# Mutating a minibinder against an RNA 2',3'-cyclic phosphodiesterase

The target is the RNA 2',3'-cyclic phosphodiesterase from Rhodobacterales.

Target sequence: MRAFVALELPEKLRHALQRMQAGLPGRHVSEENLHLTLAFLGDVDAGRLRDLHGVLSGLKLAAPFLRVTGCDVFEGRKPMLAFAALAPDPYLVAARRAVRQAARDAGIELRRERFRPHVTLSRFGRGIGARDEARLATCLGPVARIVEERAERFGLYRSQLRADGPIHELLACYAFA

Starting binder: MLEEEIKQVVLQLFKDYGLKYTDEKLNDMVSNFKAYIDEAKGPVSDEQLDDLFLELIDEIILQ

Backbone model:
């Protein structure tokens, strides 16, 4: 089962992200799929997921502030996806660290990786043309006004890869302190 | 599809997008492609594989 742990986006933040998304070219991430991943777990058996749920249920984590600072692009030779960048709030960094440790305690192997808090907004499948690249360029950079919301919950999700995008199923939900 | 064929598809996608990768990230991508293809109820198109690659880049490369 492909699984990940992610923050539940507060409603005001989700609406702000959708406003940013509206200006972007490409395939927009659906409202229900907008998320901030704390840890991607890969393919994990039911026993390890059950153990992870037990560890996550016991965590006492301070609620992070989610601050959208700007819009950026991931690209190789060409643009691939656009995302909202978030500030690395100390409680957000701490929450990710705790979730990754909980996964290791449940016997889940994790890749070594840098935390870059973000919410993917649009993907540029099969490339985008010059008109769309020009449109994208007008959306990039710092926001004029930082949107800030407090996170309330995080969840354990199943991801099912589908032809028209992934389906995210909430398996369990956990409140911040 | 044979695992070697899947690996060649993934390698071509990294090349087409001009992305660097480690052996670990390549193996993760190949494993996800294999799972996707094995669960498919029919032929998997090049467009579906390109869309899968972009979905996984976020998870495997960006984290």
């Amino acid at each position: 089962m492909r699984a990940f742990v992610a923050l539940e986006l507060p409603e005001k933040l989700r609406h702000a992200l959708q406003r940013m998304q509206a200006g972007l070219p490409g395939r927009h991430v659906s409202e229900e799929n907008l998320h901030l991943t704390l840890a991607f777990l890969g393919d994990v058996d039911a026993g390890r997921l059950r153990d992870l749920h037990g560890v996550l249920s016991g965590l006492k984590l301070a609620a992070p502030f989610l601050r959208v600072t700007g819009c950026d692009v991931f690209e190789g030779r060409k643009p691939m996806l656009a995302f909202a960048a978030l500030a690395p709030d100390p409680y957000l960094v701490a929450a990710r660290r705790a979730v990754r440790q909980a996964a290791r305690d449940a016997g889940i192997e994790l890749r070594r990786e840098r935390f870059r808090p973000h919410v993917t907004l649009s993907r540029f499948g099969r490339g985008i043309g010059a008109r769309d690249e020009a449109r994208l360029a007008t959306c990039l950079g710092p926001v004029a006004r930082i949107v800030e919301e407090r996170a309330e919950r995080f969840g354990l999700y199943r991801s099912q890869l589908r032809a028209d995008g992934p389906i995210h199923e909430l398996l369990a939900c956990y409140a911040f302190a | 599809m044979l695992e070697e064929e899947i690996k060649q598809v993934v390698l071509q996608l990294f090349k087409d997008y001009g992305l660097k990768y480690t052996d670990e990230k390549l193996n993760d991508m190949v494993s996800n492609f294999k799972a996707y293809i094995d669960e498919a109820k029919g032929p998997v198109s090049d467009e579906q594989l390109d869309d899968l690659f972009l979905e996984l880049i976020d998870e495997i490369i960006l984290q």

All structures and outcomes here are computed predictions, and none has been checked by experiment.

## Trial 1: D51->E

Binder D51, in helix 3, forms a salt bridge with target R27. Lengthening it to glutamate gives a predicted gain, and this variant becomes the working design. The bridge persists, while binder Y36 adds contacts with target R2 and S159. The longer acid may let the binder settle more favorably.

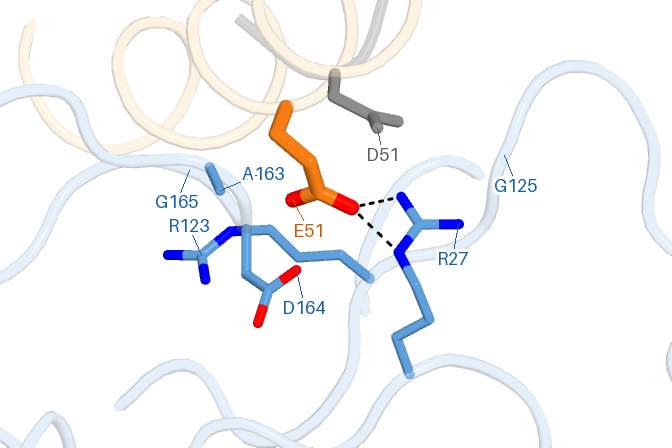
D51->E near target R27 and R123, with the old side chain gray, the new one orange and target residues blue. Only one of the repeated predictions is pictured each time, with dashes for its possible hydrogen bonds; only those that persist from model to model count as bonds in the text.

## Trial 2: Y36->N/D58->Y

Binder Y36, in helix 2, lies against target R2 and S159 through L161. D58, in helix 3, makes polar contacts with target H118, T120 and R123. The pair brings a large predicted loss and is dropped. N36 keeps only R2, and Y58 meets target F74, F83 and H118. The new ring may crowd binder E59 and L62, which both lose contacts.

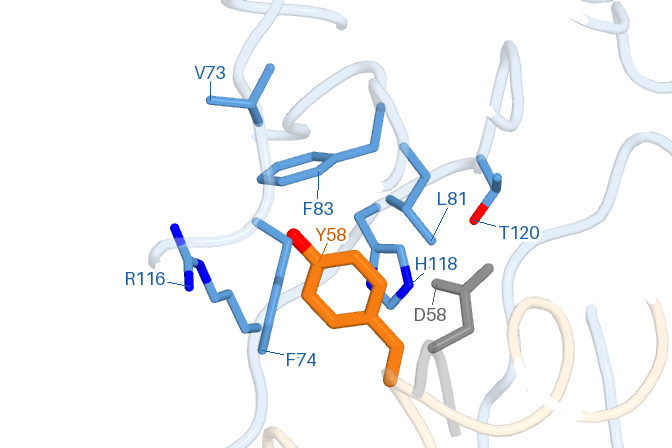
D58->Y among target F74, F83, H118 and T120.

## Trial 3: L19->V/Y36->S

Binder loop residue L19 touches target F74, G76 and M80, while Y36 covers the strand around target S159. A predicted gain carries both mutations forward. V19 retains F74 and M80, and S36 hydrogen-bonds to target R2. Binder E55 now engages R2 and S159, perhaps using space the tyrosine vacates, though either mutation could be responsible.

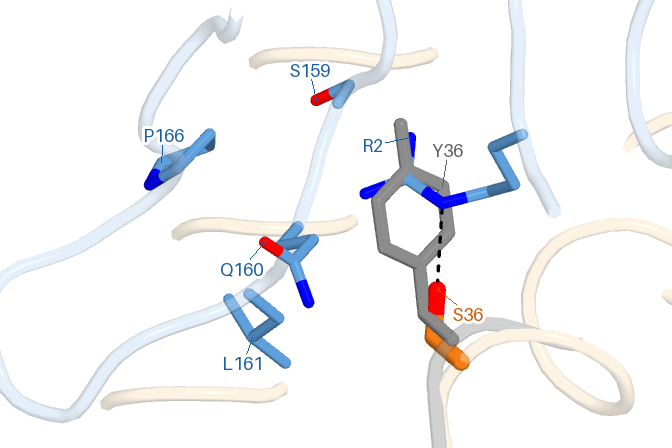
Y36->S beside target R2, S159 and L161.

## Trial 4: E51->Q/I57->T

In helix 3, binder E51 pairs with target R27, and I57 rests against target F74, M80 and L81. The predicted loss is large, so neither mutation stays. Q51 only grazes R27, which pairs with binder E47 instead, and T57 keeps just M80. Lost charge and reduced nonpolar packing are both plausible causes.

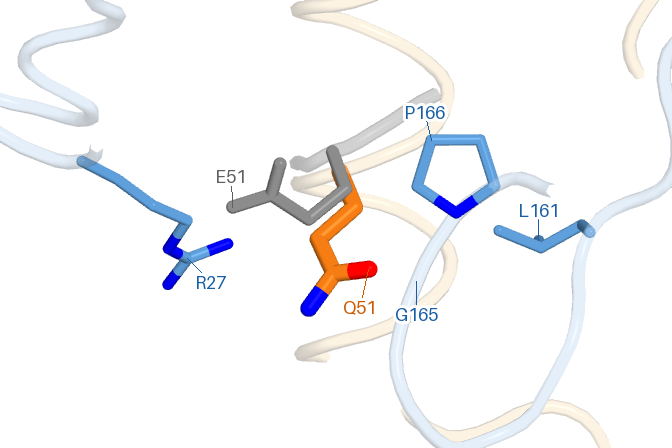
E51->Q near target R27, G165 and P166.

## Trial 5: D28->F/L52->E

Binder D28, in helix 2, bridges to target R111, and L52, in helix 3, touches target L161. The result is a predicted loss, and the working design stands. F28 reaches target F40, G42 and R111. E52 trades L161 for target R2, possibly competing with binder E55, which loses its hydrogen bond to target S159.

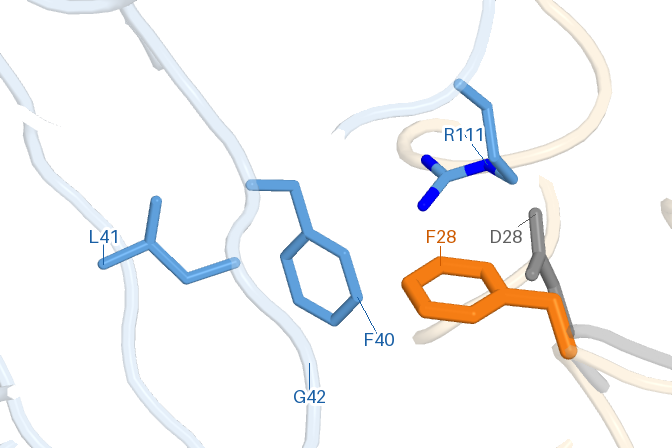
D28->F beside target F40, G42 and R111.

## Trial 6: I60->V/L62->T

Binder I60, in helix 3, contacts target F40, while L62, in the tail, nestles among target F74, F83, R116 and H118. This pair is set aside after a predicted loss. V60 still reaches F40, but T62 merely brushes target E113. Withdrawal from the aromatic patch is a likely cause, though it is not isolated.

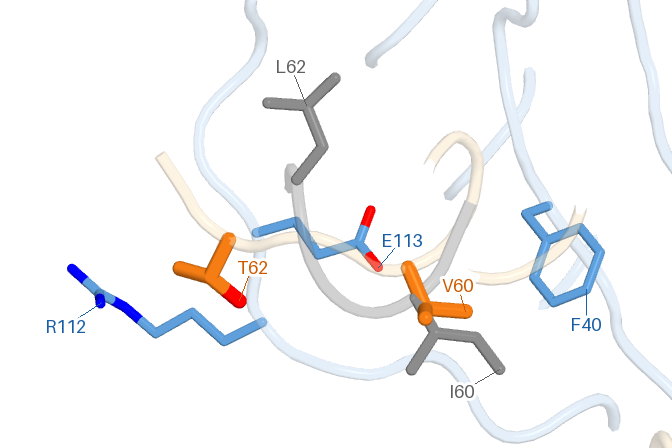
I60->V/L62->T near target F40 and E113, with the old binder overlaid on the new pose.

## Trial 7: L62->I

Binder L62, on that same patch, now changes alone. The prediction is essentially unchanged, and leucine stays. I62 contacts target F74, L81, F83 and H118, suggesting that either branched hydrocarbon fits.

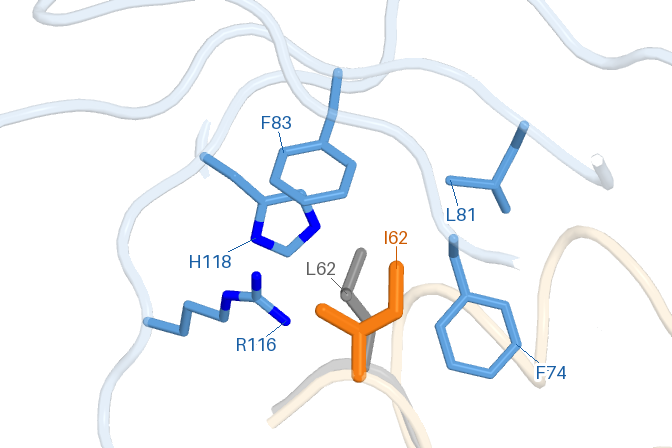
L62->I among target F74, L81, F83 and H118.

## Trial 8: D16->L/E39->D

Binder D16, in helix 1, pairs with target R126, and E39, in helix 2, with target R158. The outcome is level, and neither mutation is adopted. L16 still lies against R126 and keeps a backbone hydrogen bond to target R77, while D39 preserves the R158 bridge. The charge at position 16 appears dispensable.

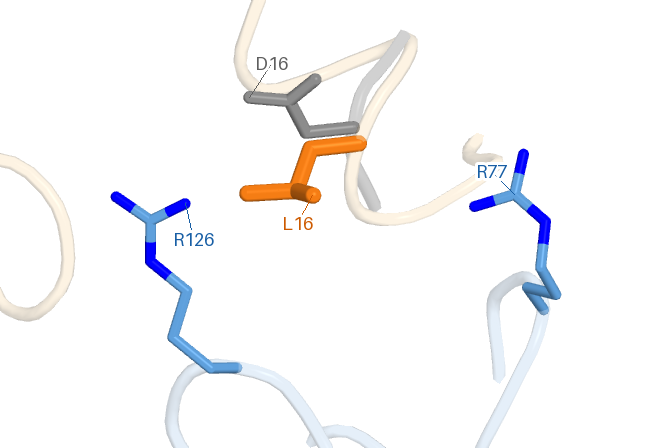
D16->L beside target R77 and R126.

## Trial 9: A35->K/L52->M

Binder A35, in helix 2, sits against target R2 and D43, and L52 against target L161. A large predicted loss rules the pair out. K35 bridges to D43 and M52 retains L161, but binder E39 loses target R158, and binder Q48 loses target L161 and R162. The longer side chains may displace this edge of the interface.

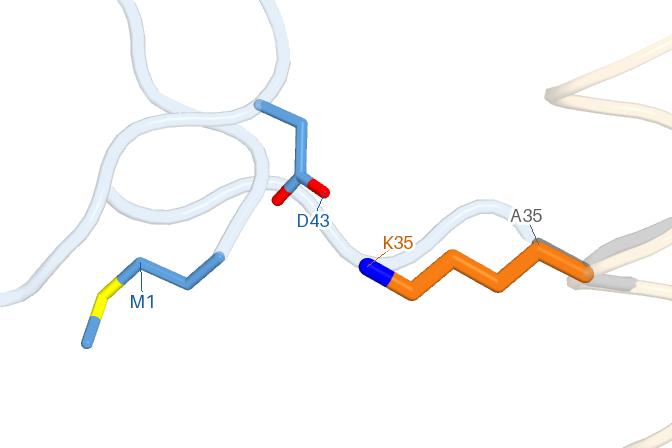
A35->K near target M1 and D43, with the old binder overlaid on the new pose.

## Trial 10: L13->V/D16->S

In helix 1, binder L13 skims target R126, while D16 engages both R126 and target R77. Shortening them produces a predicted loss and is not kept. V13 has no stable contact, S16 only grazes target R77 and K78, and binder Y17 slips off R126. Since leucine is tolerated at 16, lost packing seems likelier to matter than lost charge.

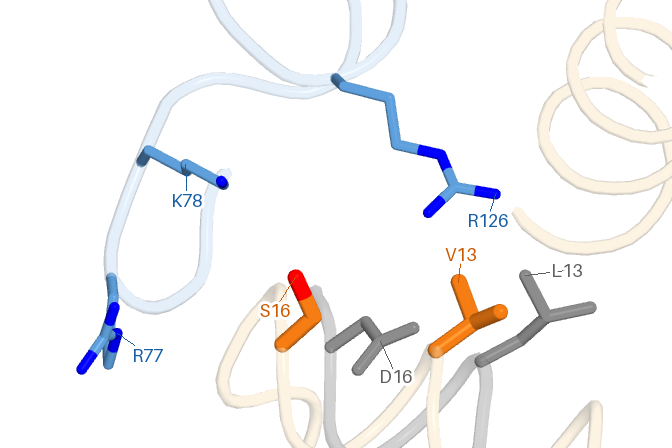
L13->V/D16->S near target R77, K78 and R126.

## Trial 11: K25->R/L62->T

Binder K25, in helix 2, lightly touches target R112 and E113, and L62 occupies the aromatic patch. A predicted loss leaves the working design as it is. R25 remains peripheral, while T62 holds only target F74. As in trial 6, threonine may be too small and polar here.

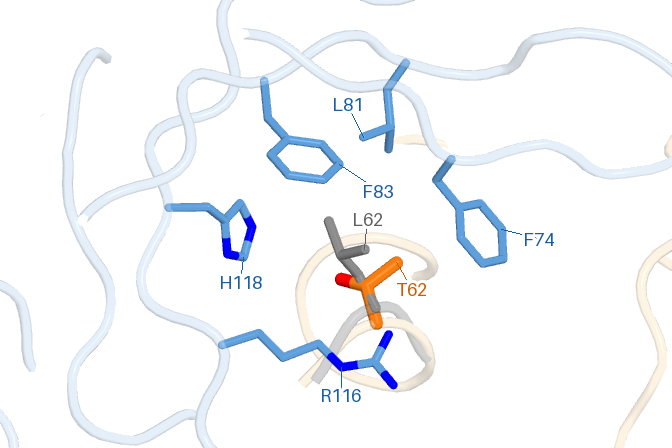
L62->T near target F74, F83 and H118.

## Trial 12: K15->E

Binder K15, in helix 1, hydrogen-bonds through its backbone to target R77. Reversing the charge makes no appreciable predicted difference, so lysine remains. E15 makes the same bond, which presumably depends little on the side chain.

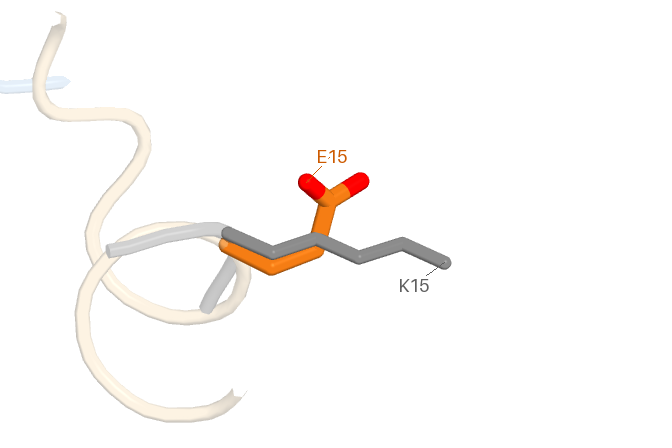
K15->E, with no target residue close enough to draw.

## Trial 13: E39->N/L62->Y

Binder E39 bridges to target R158, and L62 contacts target F74, F83, R116 and H118. The variant shows a predicted loss and is discarded. N39 gives up the bridge, Y62 touches only F74, and binder residues 15 to 17 lose their backbone bonds to target R77. The missing charge, an ill-fitting ring or both could be responsible.

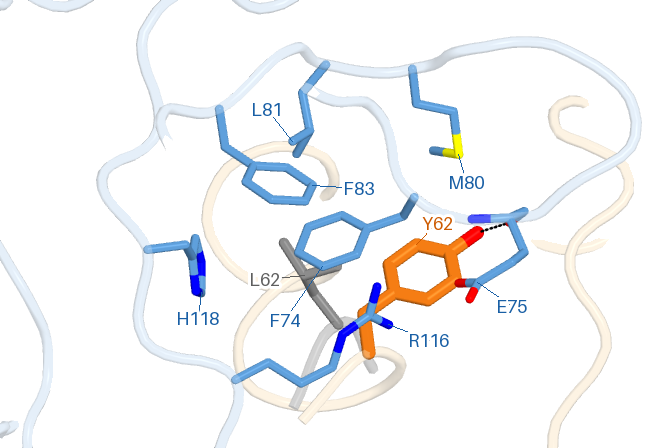
L62->Y near target F74, F83 and H118.

## Trial 14: D58->G/E59->Y

In helix 3, binder D58 bonds to target T120 and R123, and E59 to target H35 and T37. Neither a predicted gain nor a loss emerges, and the pair is not retained. G58 makes only faint contact, while Y59 keeps the H35 bond and lies against target F4, T37 and F40. The acids may be dispensable, or opposing effects may cancel.

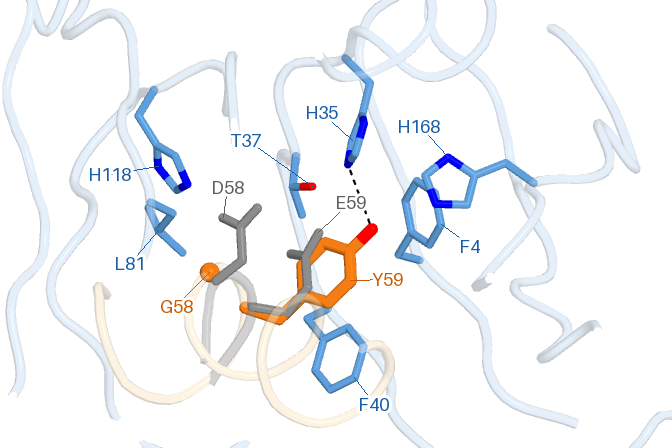
D58->G/E59->Y near target F4, H35, T37, F40 and H118.

## Trial 15: D58->G/I61->F

Binder D58 engages target T120 and R123, and I61, at the end of helix 3, touches target F74. Together the mutations yield a predicted gain and enter the working design. The G58 backbone hydrogen-bonds to target H118, and F61 rests on F74. Glycine may allow a closer approach while the rings pack together, but neither mutation is tested alone.

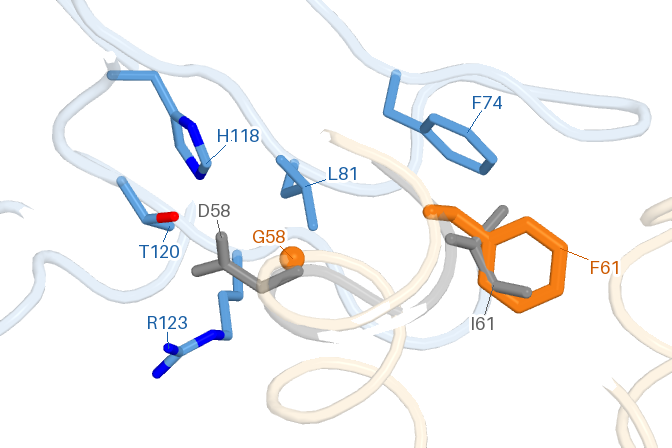
D58->G/I61->F near target F74, H118, T120 and R123.

## Trial 16: Q63->N

The binder's last residue, Q63, leans on target E113. Shortening it leaves the prediction about even, so glutamine stays. N63 adds a hydrogen bond to the backbone of target R116, perhaps offset by binder E24 losing its bridge to target R111.

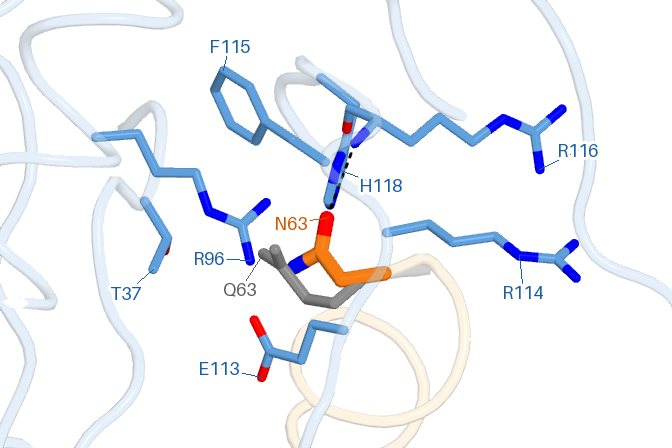
Q63->N beside target E113 and R116.

## Trial 17: D28->S

Binder D28 forms a salt bridge with target R111. Serine is predicted to be roughly neutral and is not adopted. S28 makes no lasting target contact, so the bridge seems expendable, possibly because binder E24 also pairs with R111.

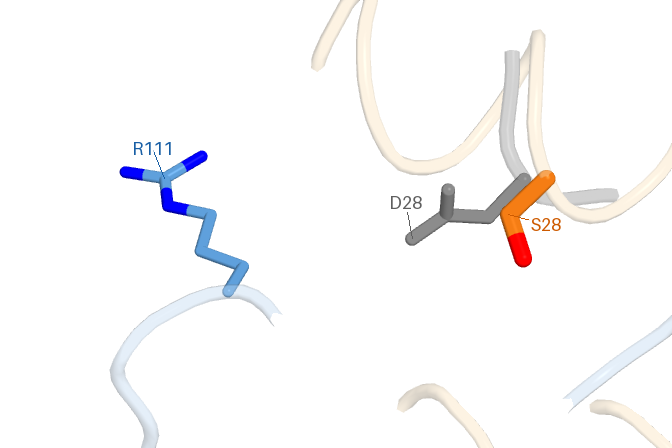
D28->S beside target R111.

## The final design

The best design comes from trial 15 and carries L19->V/Y36->S/D51->E/D58->G/I61->F. It shows a large predicted gain over the start, with a confidently modelled interface.

Final binder: MLEEEIKQVVLQLFKDYGVKYTDEKLNDMVSNFKASIDEAKGPVSDEQLDELFLELIGEIFLQ

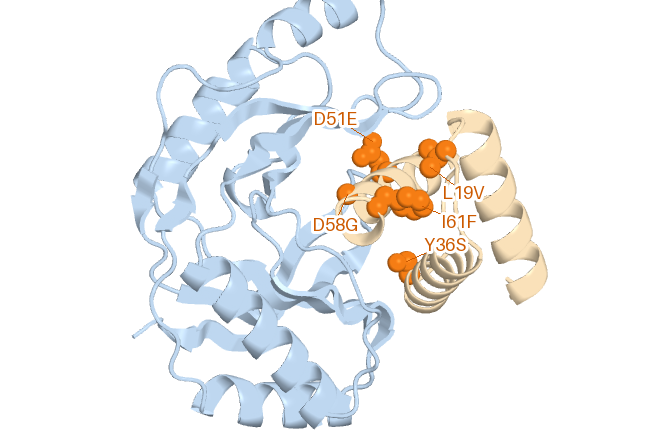
The final complex, with the target pale blue, the binder pale orange and side chains that differ from the start as orange spheres.

## What this target wants from a binder

The predictions favor nonpolar cover over target F74, M80, L81 and F83, supplied by binder V19, F53, L54, I57, F61 and L62. Position 62 accepts leucine or isoleucine, whereas variants with threonine or tyrosine there, or threonine at 57, all lose ground, though always alongside a second mutation.

Around this patch, acids meet target arginines: binder E51 with R27, E55 with R2, and E39 with R158. The clearest preference is glutamate over aspartate at 51. The charges at binder positions 15, 16 and 28 appear to matter little.

Paired mutations suggest keeping binder positions 35, 36 and 58 small, as alanine, serine and glycine, with leucine at 52 against target L161. They also argue against adding a salt bridge at the expense of neighboring contacts, since the variants with K35 or E52 each form one and still give a predicted loss.